# Shaping a nanobody against an LpdD-like chaperone-like domain

An isoleucine on a short strand, flanked by an asparagine-rich loop and two helices, marks the site studied here. The target is an LpdD-like chaperone-like domain-containing protein from Selenomonadales, and the binder is a 112-residue nanobody. All structures are models, and every gain, loss or tie in binding is calculated rather than measured.

Target sequence: MLSTKITVGSQPYEITAAVTLCGKDVVVAIGGGQAPHVGAAALALPRMSLKNNGVISATASVLCVTGHKEDVITRDAALRMASKLNTTVLVSVGLHLDNATPEDIKRLQANFERLVDKIETWLIKNRG

Starting nanobody: EVQLVESGGGLVQAGGSLRLSCVASGIKLKDINYAWYRQPPGNERDWVATIVDEGTNYADSVKGRFTVSRDNAKNTLYLQMNSLEPEDTATYYCWDQFFDIWGQGTLVTVSS

Numbering runs sequentially along each chain, without an antibody scheme. At the start, the nanobody's CDR1 loop lies against target I56, I124 and R127, while CDR2 reaches target K24, M48, I56 and N86. CDR3 covers target V55 and I56 and both helices, and the framework meets the target loop from N52 to G54.

Every swap is in the nanobody. Each variant is compared with the parent sequence, meaning the best design so far.

## K30R, N33D and D53S

In CDR1, K30 grazes target G128 and N33 rests on target I56, while D53 in CDR2 forms a salt bridge with target K24. Swapping all three is predicted to diminish binding sharply. No reliable pose emerges. Placing a charge beside a hydrophobic residue and removing a salt bridge could both cost something, but this variant cannot separate the two.

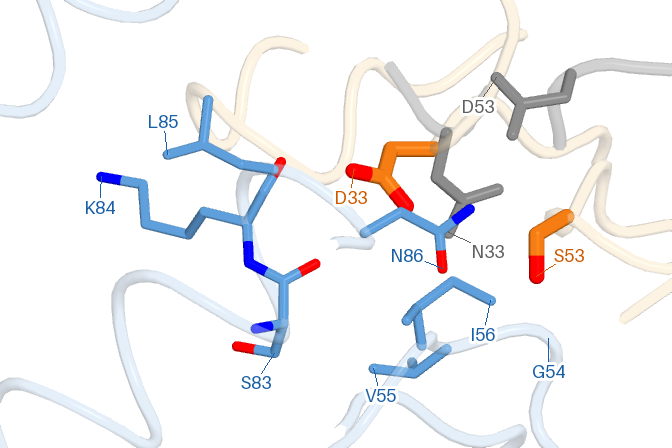
N33D and D53S, overlaid on the parent's pose near target I56, K84 and N86, with old side chains gray, new ones orange and target residues blue. Here and below, any dashes link polar atoms that lie close in one sampled model; the description keeps to bonds found in a majority of the models.

## D31L, T50S and F98L

The backbone of D31 in CDR1 hydrogen-bonds to target R127, and T50 in CDR2 bonds to the backbone of target G54. F98 in CDR3 lies against target K84, L85, E120 and I124, and its backbone bonds to K84. With the three swaps, computed binding goes down. The model cannot place the nanobody with confidence, so lost packing from the smaller side chains at 50 and 98 is only a possible cause.

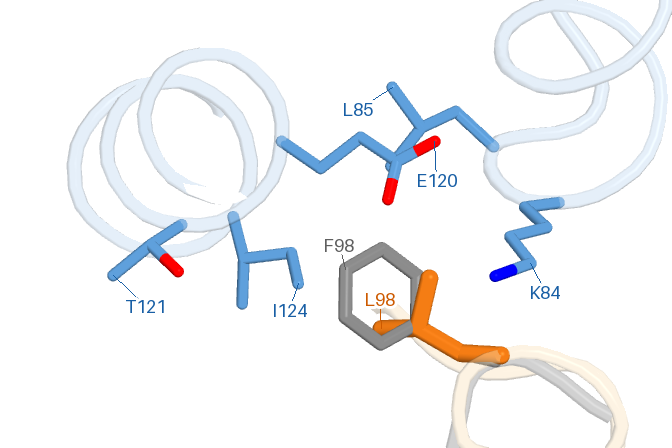
F98L beside target K84, L85, E120 and I124.

## W95I

W95 in CDR3 covers target V55. The predicted effect of isoleucine here is strongly negative, and the complex has no dependable pose. Isoleucine is also hydrophobic, so the broad indole ring probably matters for its size and shape, either in reaching the valine or in supporting CDR3.

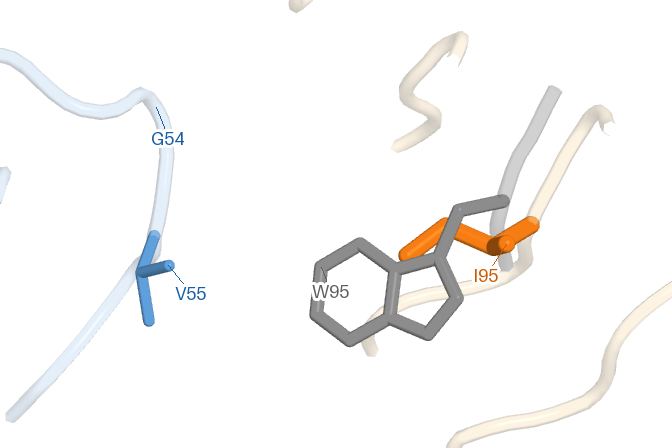
W95I next to target G54 and V55.

## N57Y

N57 in CDR2 sits against target M48. Tyrosine is predicted to boost binding, and this variant becomes the parent sequence. Y57 keeps the methionine contact, and nearby nanobody E54 gains a hydrogen bond to target N86. An aromatic face likely suits methionine's polarizable sulfur and nonpolar chain better than a small amide does.

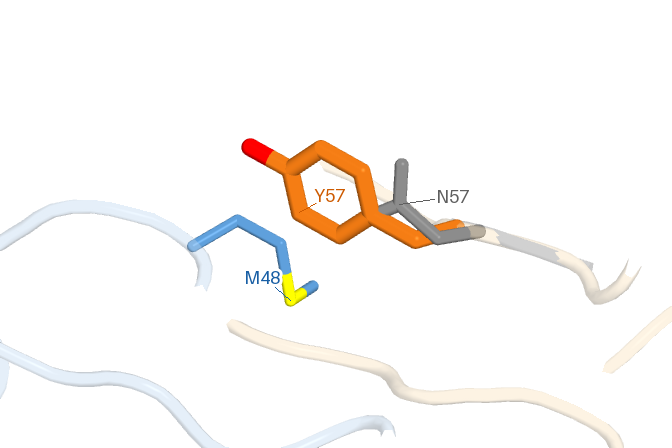
N57Y alongside target M48.

## N33D

In the new parent, N33 touches target I56 and hydrogen-bonds to the backbone of target S83. With aspartate in its place, computed binding goes down steeply, and no trustworthy pose remains. The two side chains are almost the same size, which suggests that a negative charge is costly between an isoleucine and the backbone. This swap alone could account for the loss in the first variant.

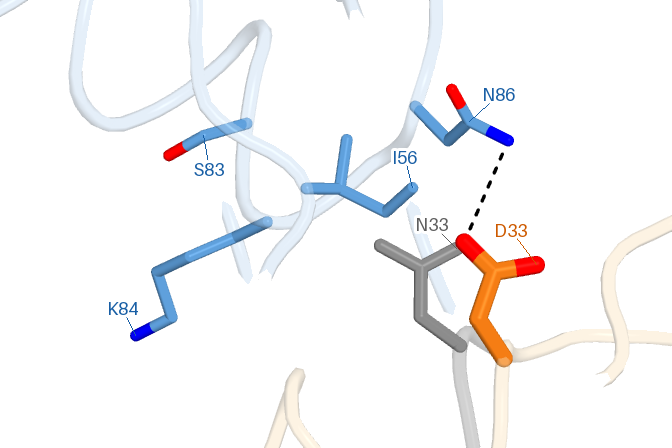
N33D among target I56, S83, K84 and N86.

## N33F, T50D and V52N

These swaps alter N33, which meets target I56 and S83, and two CDR2 residues. T50 touches target M48 and bonds to the backbone of target G54, while V52 leans on target I56. The predicted effect is heavily negative, with no convincing pose. A bulky ring may crowd position 33, and the other swaps bring charge and polarity to a nonpolar patch, but their shares are unknown.

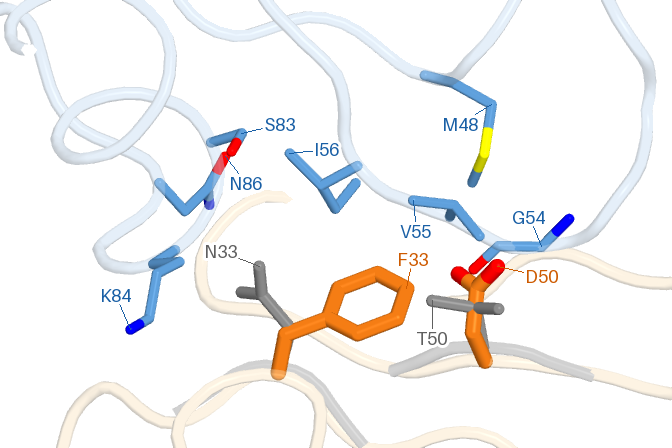
N33F and T50D, overlaid on the parent's pose near target M48, G54, I56 and S83.

## K30R

K30 now hydrogen-bonds to the backbone of target G128, the last residue of the chain. Arginine leaves computed binding about level, so the parent stays. R30 lies against target I124 instead, and nanobody N33 loses its bond to target S83. Either long, positive side chain seems acceptable at this edge.

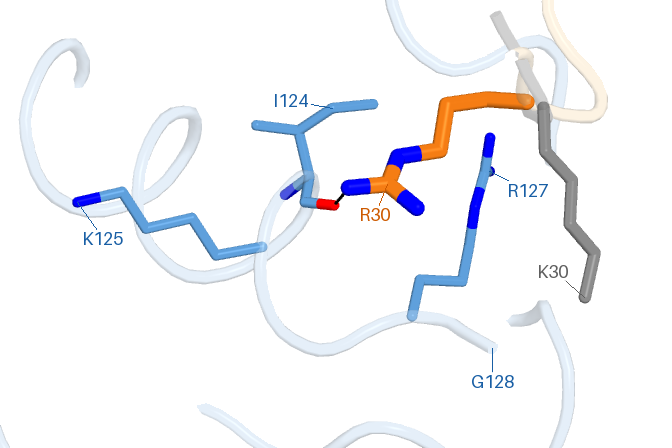
K30R near target I124, R127 and G128.

## V52A

V52 rests on target I56. Trimming it to alanine is predicted to diminish binding. A52 still touches the isoleucine, nanobody N33 picks up target N86, and nanobody Q97 gains hydrogen bonds to target S83, while K30 loses its bond to target G128. In this setting, the new contacts apparently do not make up for the thinner packing.

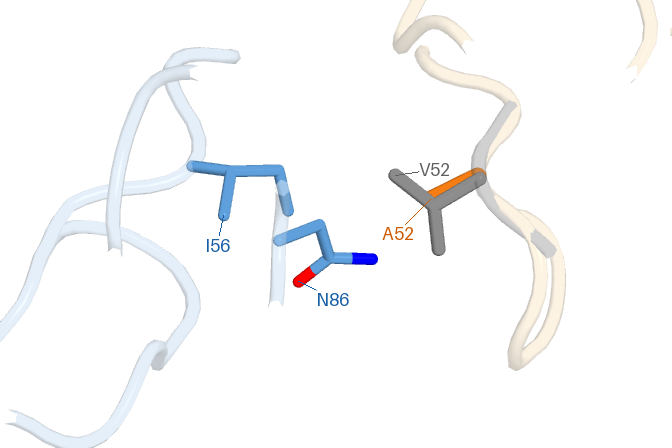
V52A beside target I56 and N86.

## I32V

I32 in CDR1 lies on target I124. The predicted effect of valine is neutral, and the swap is not kept. V32 reaches the same residue, so the extra carbon of isoleucine seems to add little.

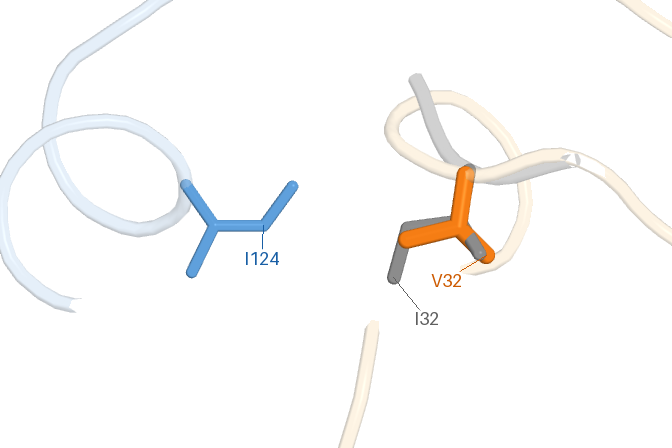
I32V against target I124.

## D31E

D31 bonds to target R127 through its backbone. Lengthening it to glutamate makes no appreciable difference to computed binding. E31 retains that bond and touches target I124, while nanobody K30 lets go of target G128. A backbone bond needs no particular side chain, which may explain the tolerance.

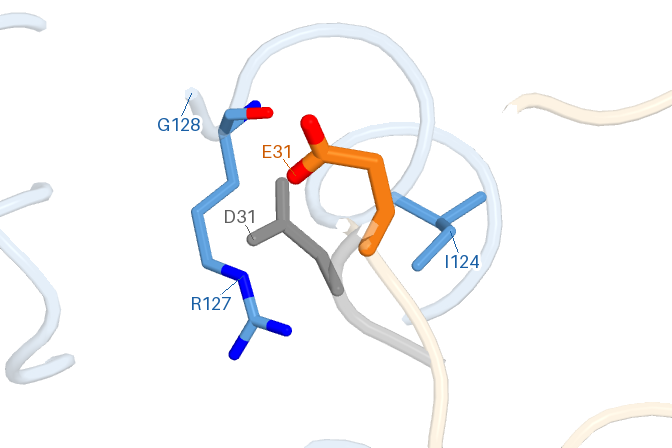
D31E near target I124, R127 and G128.

## D31I, D53Q and F98V

Here the swaps affect D31, bonded to target R127, D53, paired with target K24, and F98, which spans both target helices. Together they are predicted to diminish binding. I31 touches target I124 in place of its bond to R127, and Q53 bonds to that arginine instead. Nanobody E54 leaves target N86 to take over the salt bridge with K24. V98 only brushes target K84 and I124, a plausible source of the loss, though it is not isolated.

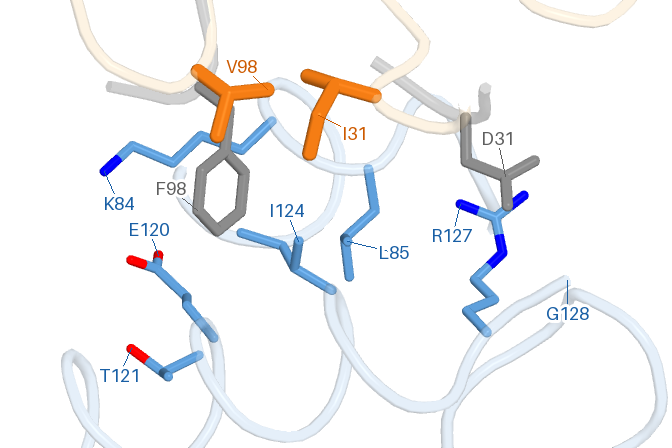
F98V and D31I beside target K84, L85, E120, I124 and R127.

## E54D

E54 in CDR2 hydrogen-bonds to target N86. When it is shortened to aspartate, computed binding goes up, and the swap joins N57Y in the parent sequence. D54 keeps the bond, and neighboring D53 also gains one to N86. The shorter side chain may hold the same charge in place with less flexibility to give up on binding.

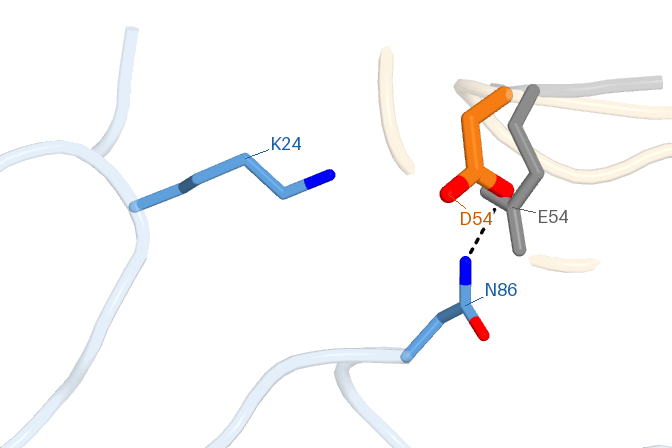
E54D with target K24 and N86.

## D31L, I32V and N33P

In this parent, D31 only skims target L85, I124, R127 and G128. I32 rests on target I124, and N33 meets target I56 and the backbone of S83. The predicted effect of this CDR1 rewrite is positive, and all three swaps are carried forward.

The backbone of L31 bonds to target R127, and P33 nestles against target I56 and N86. V32 makes only glancing contacts, while nanobody I27 now lies on target I124. Proline may stiffen the loop and offer a compact nonpolar surface, but the credit belongs to the group.

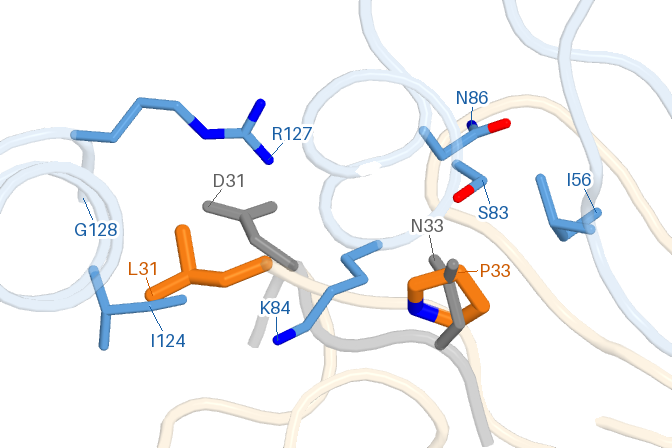
N33P and D31L near target I56, N86, I124 and R127.

## K28L

K28 in CDR1 has no lasting contact with the target. Computed binding is essentially unchanged with leucine, and the parent is retained. L28 also stays clear, which probably explains the tie. Elsewhere, nanobody L31 settles against target R127, and F98 loses its backbone bond to target K84.

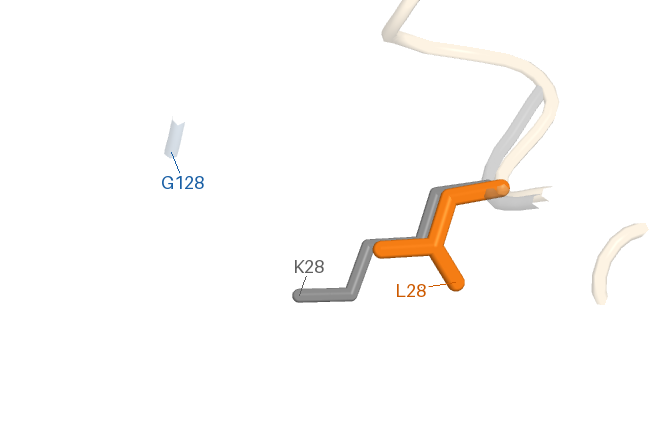
K28L with target G128.

## D53G

D53 forms the salt bridge with target K24. Removing its side chain is predicted to diminish binding. G53 makes no stable contact, and nanobody T50 slips off target I56. The charge pair appears useful when the rest of the loop is unchanged, although glycine's flexibility could also contribute.

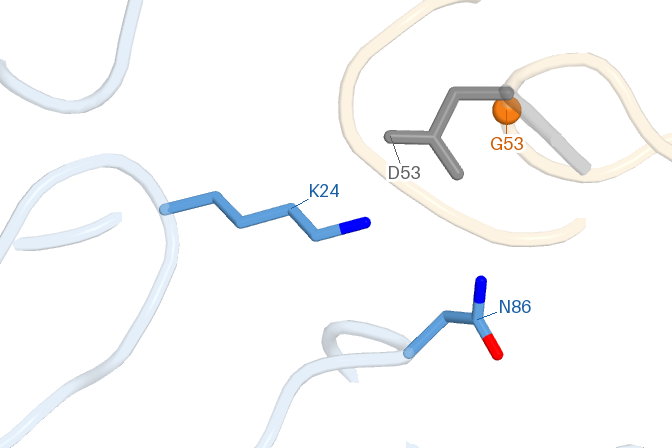
D53G near target K24 and N86.

## V52A with P33 and D54 in place

V52 now touches both target I56 and N86. The predicted effect of alanine is strongly negative. A52 loses the isoleucine and scarcely reaches N86, and nanobody T50 also comes away from I56. New contacts form between nanobody W47 and target M48 and between D53 and target R127, but they seem unable to offset the weaker cover over I56.

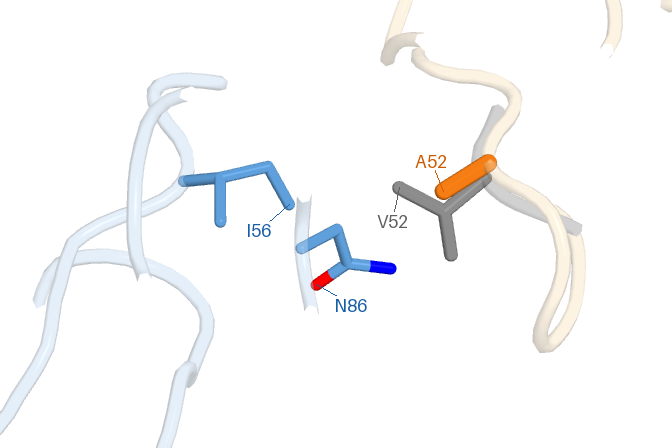
V52A next to target I56 and N86.

## D100N

D100 in CDR3 makes no consistent contact with the target. Neutralizing it is predicted to leave binding much as it was, so the parent stands. N100 likewise stays off the interface, where its charge presumably matters little.

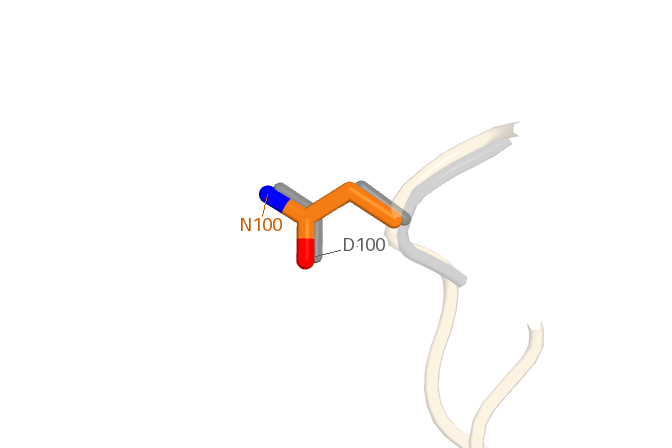
D100N, with no target residue close enough to draw.

## K30R, V52A and D53G

K30 has no regular partner in this parent, V52 touches target I56 and N86, and D53 pairs with target K24. With all three swapped, computed binding holds roughly steady, and the parent is kept.

R30 bonds to the backbone of target G128. A52 touches both of valine's partners and adds a backbone bond to N86, which G53 just grazes, while nanobody F98 loses its bond to target K84. V52A and D53G are each unfavorable alone, so their costs do not simply add. Glycine may let the loop bring alanine closer, though R30 could also help.

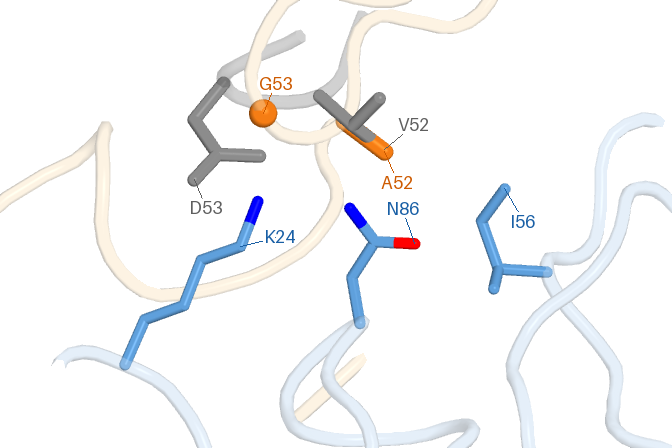
V52A and D53G near target K24, I56 and N86.

## F98L

F98 lies across target K84, L85, E120 and I124, with a backbone bond to K84. Leucine here is predicted to diminish binding greatly. L98 touches only K84 and I124 and lacks the bond, and nanobody I27 loses target I124. The flat ring probably spans the two helices in a way that smaller aliphatic side chains cannot, consistent with both earlier variants that replace it.

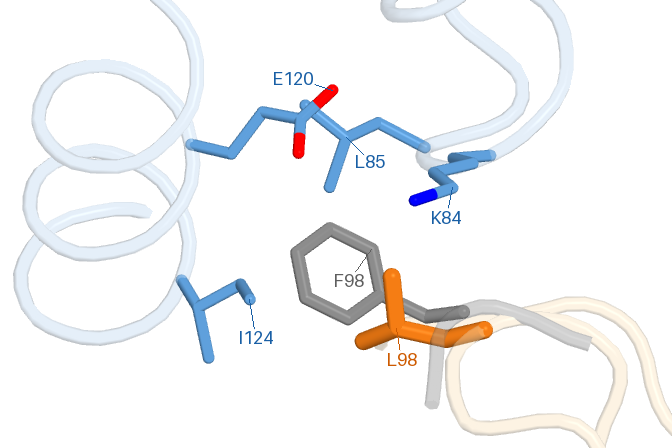
F98L among target K84, L85, E120 and I124.

## What the target asks of a binder

The best design carries D31L, I32V, N33P, E54D and N57Y. Its computed binding is far above that of the start, and its interface is modelled with confidence.

Final nanobody: EVQLVESGGGLVQAGGSLRLSCVASGIKLKLVPYAWYRQPPGNERDWVATIVDDGTYYADSVKGRFTVSRDNAKNTLYLQMNSLEPEDTATYYCWDQFFDIWGQGTLVTVSS

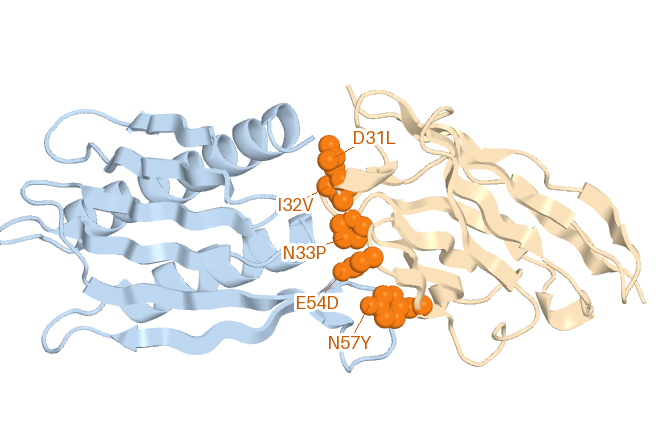
The whole final complex, with the target pale blue, the nanobody pale orange and side chains that differ from the start as orange spheres.

The predictions favor aromatic rings at three nanobody positions: F98 across the target helices, W95 over target V55 and Y57 against target M48. Around target I56 they favor compact, uncharged side chains, with V52 and P33 joined by T50. The proline is supported only as part of the CDR1 rewrite, which also brings I27 onto target I124.

At the polar edge, the models prefer short acidic side chains, with D53 facing target K24 and D54 bonding to target N86. Nanobody Y37, W47 and Q97 hold the target stretch from N52 to I56, but they are never varied, so their preferences are unknown. Positions 28, 30, 31, 32 and 100 tolerate the single swaps tried.

The predictions argue against shrinking W95 or F98, placing a negative charge at position 33, or trimming V52 or D53 on its own. Those two CDR2 positions appear to depend on their surroundings and are best judged together.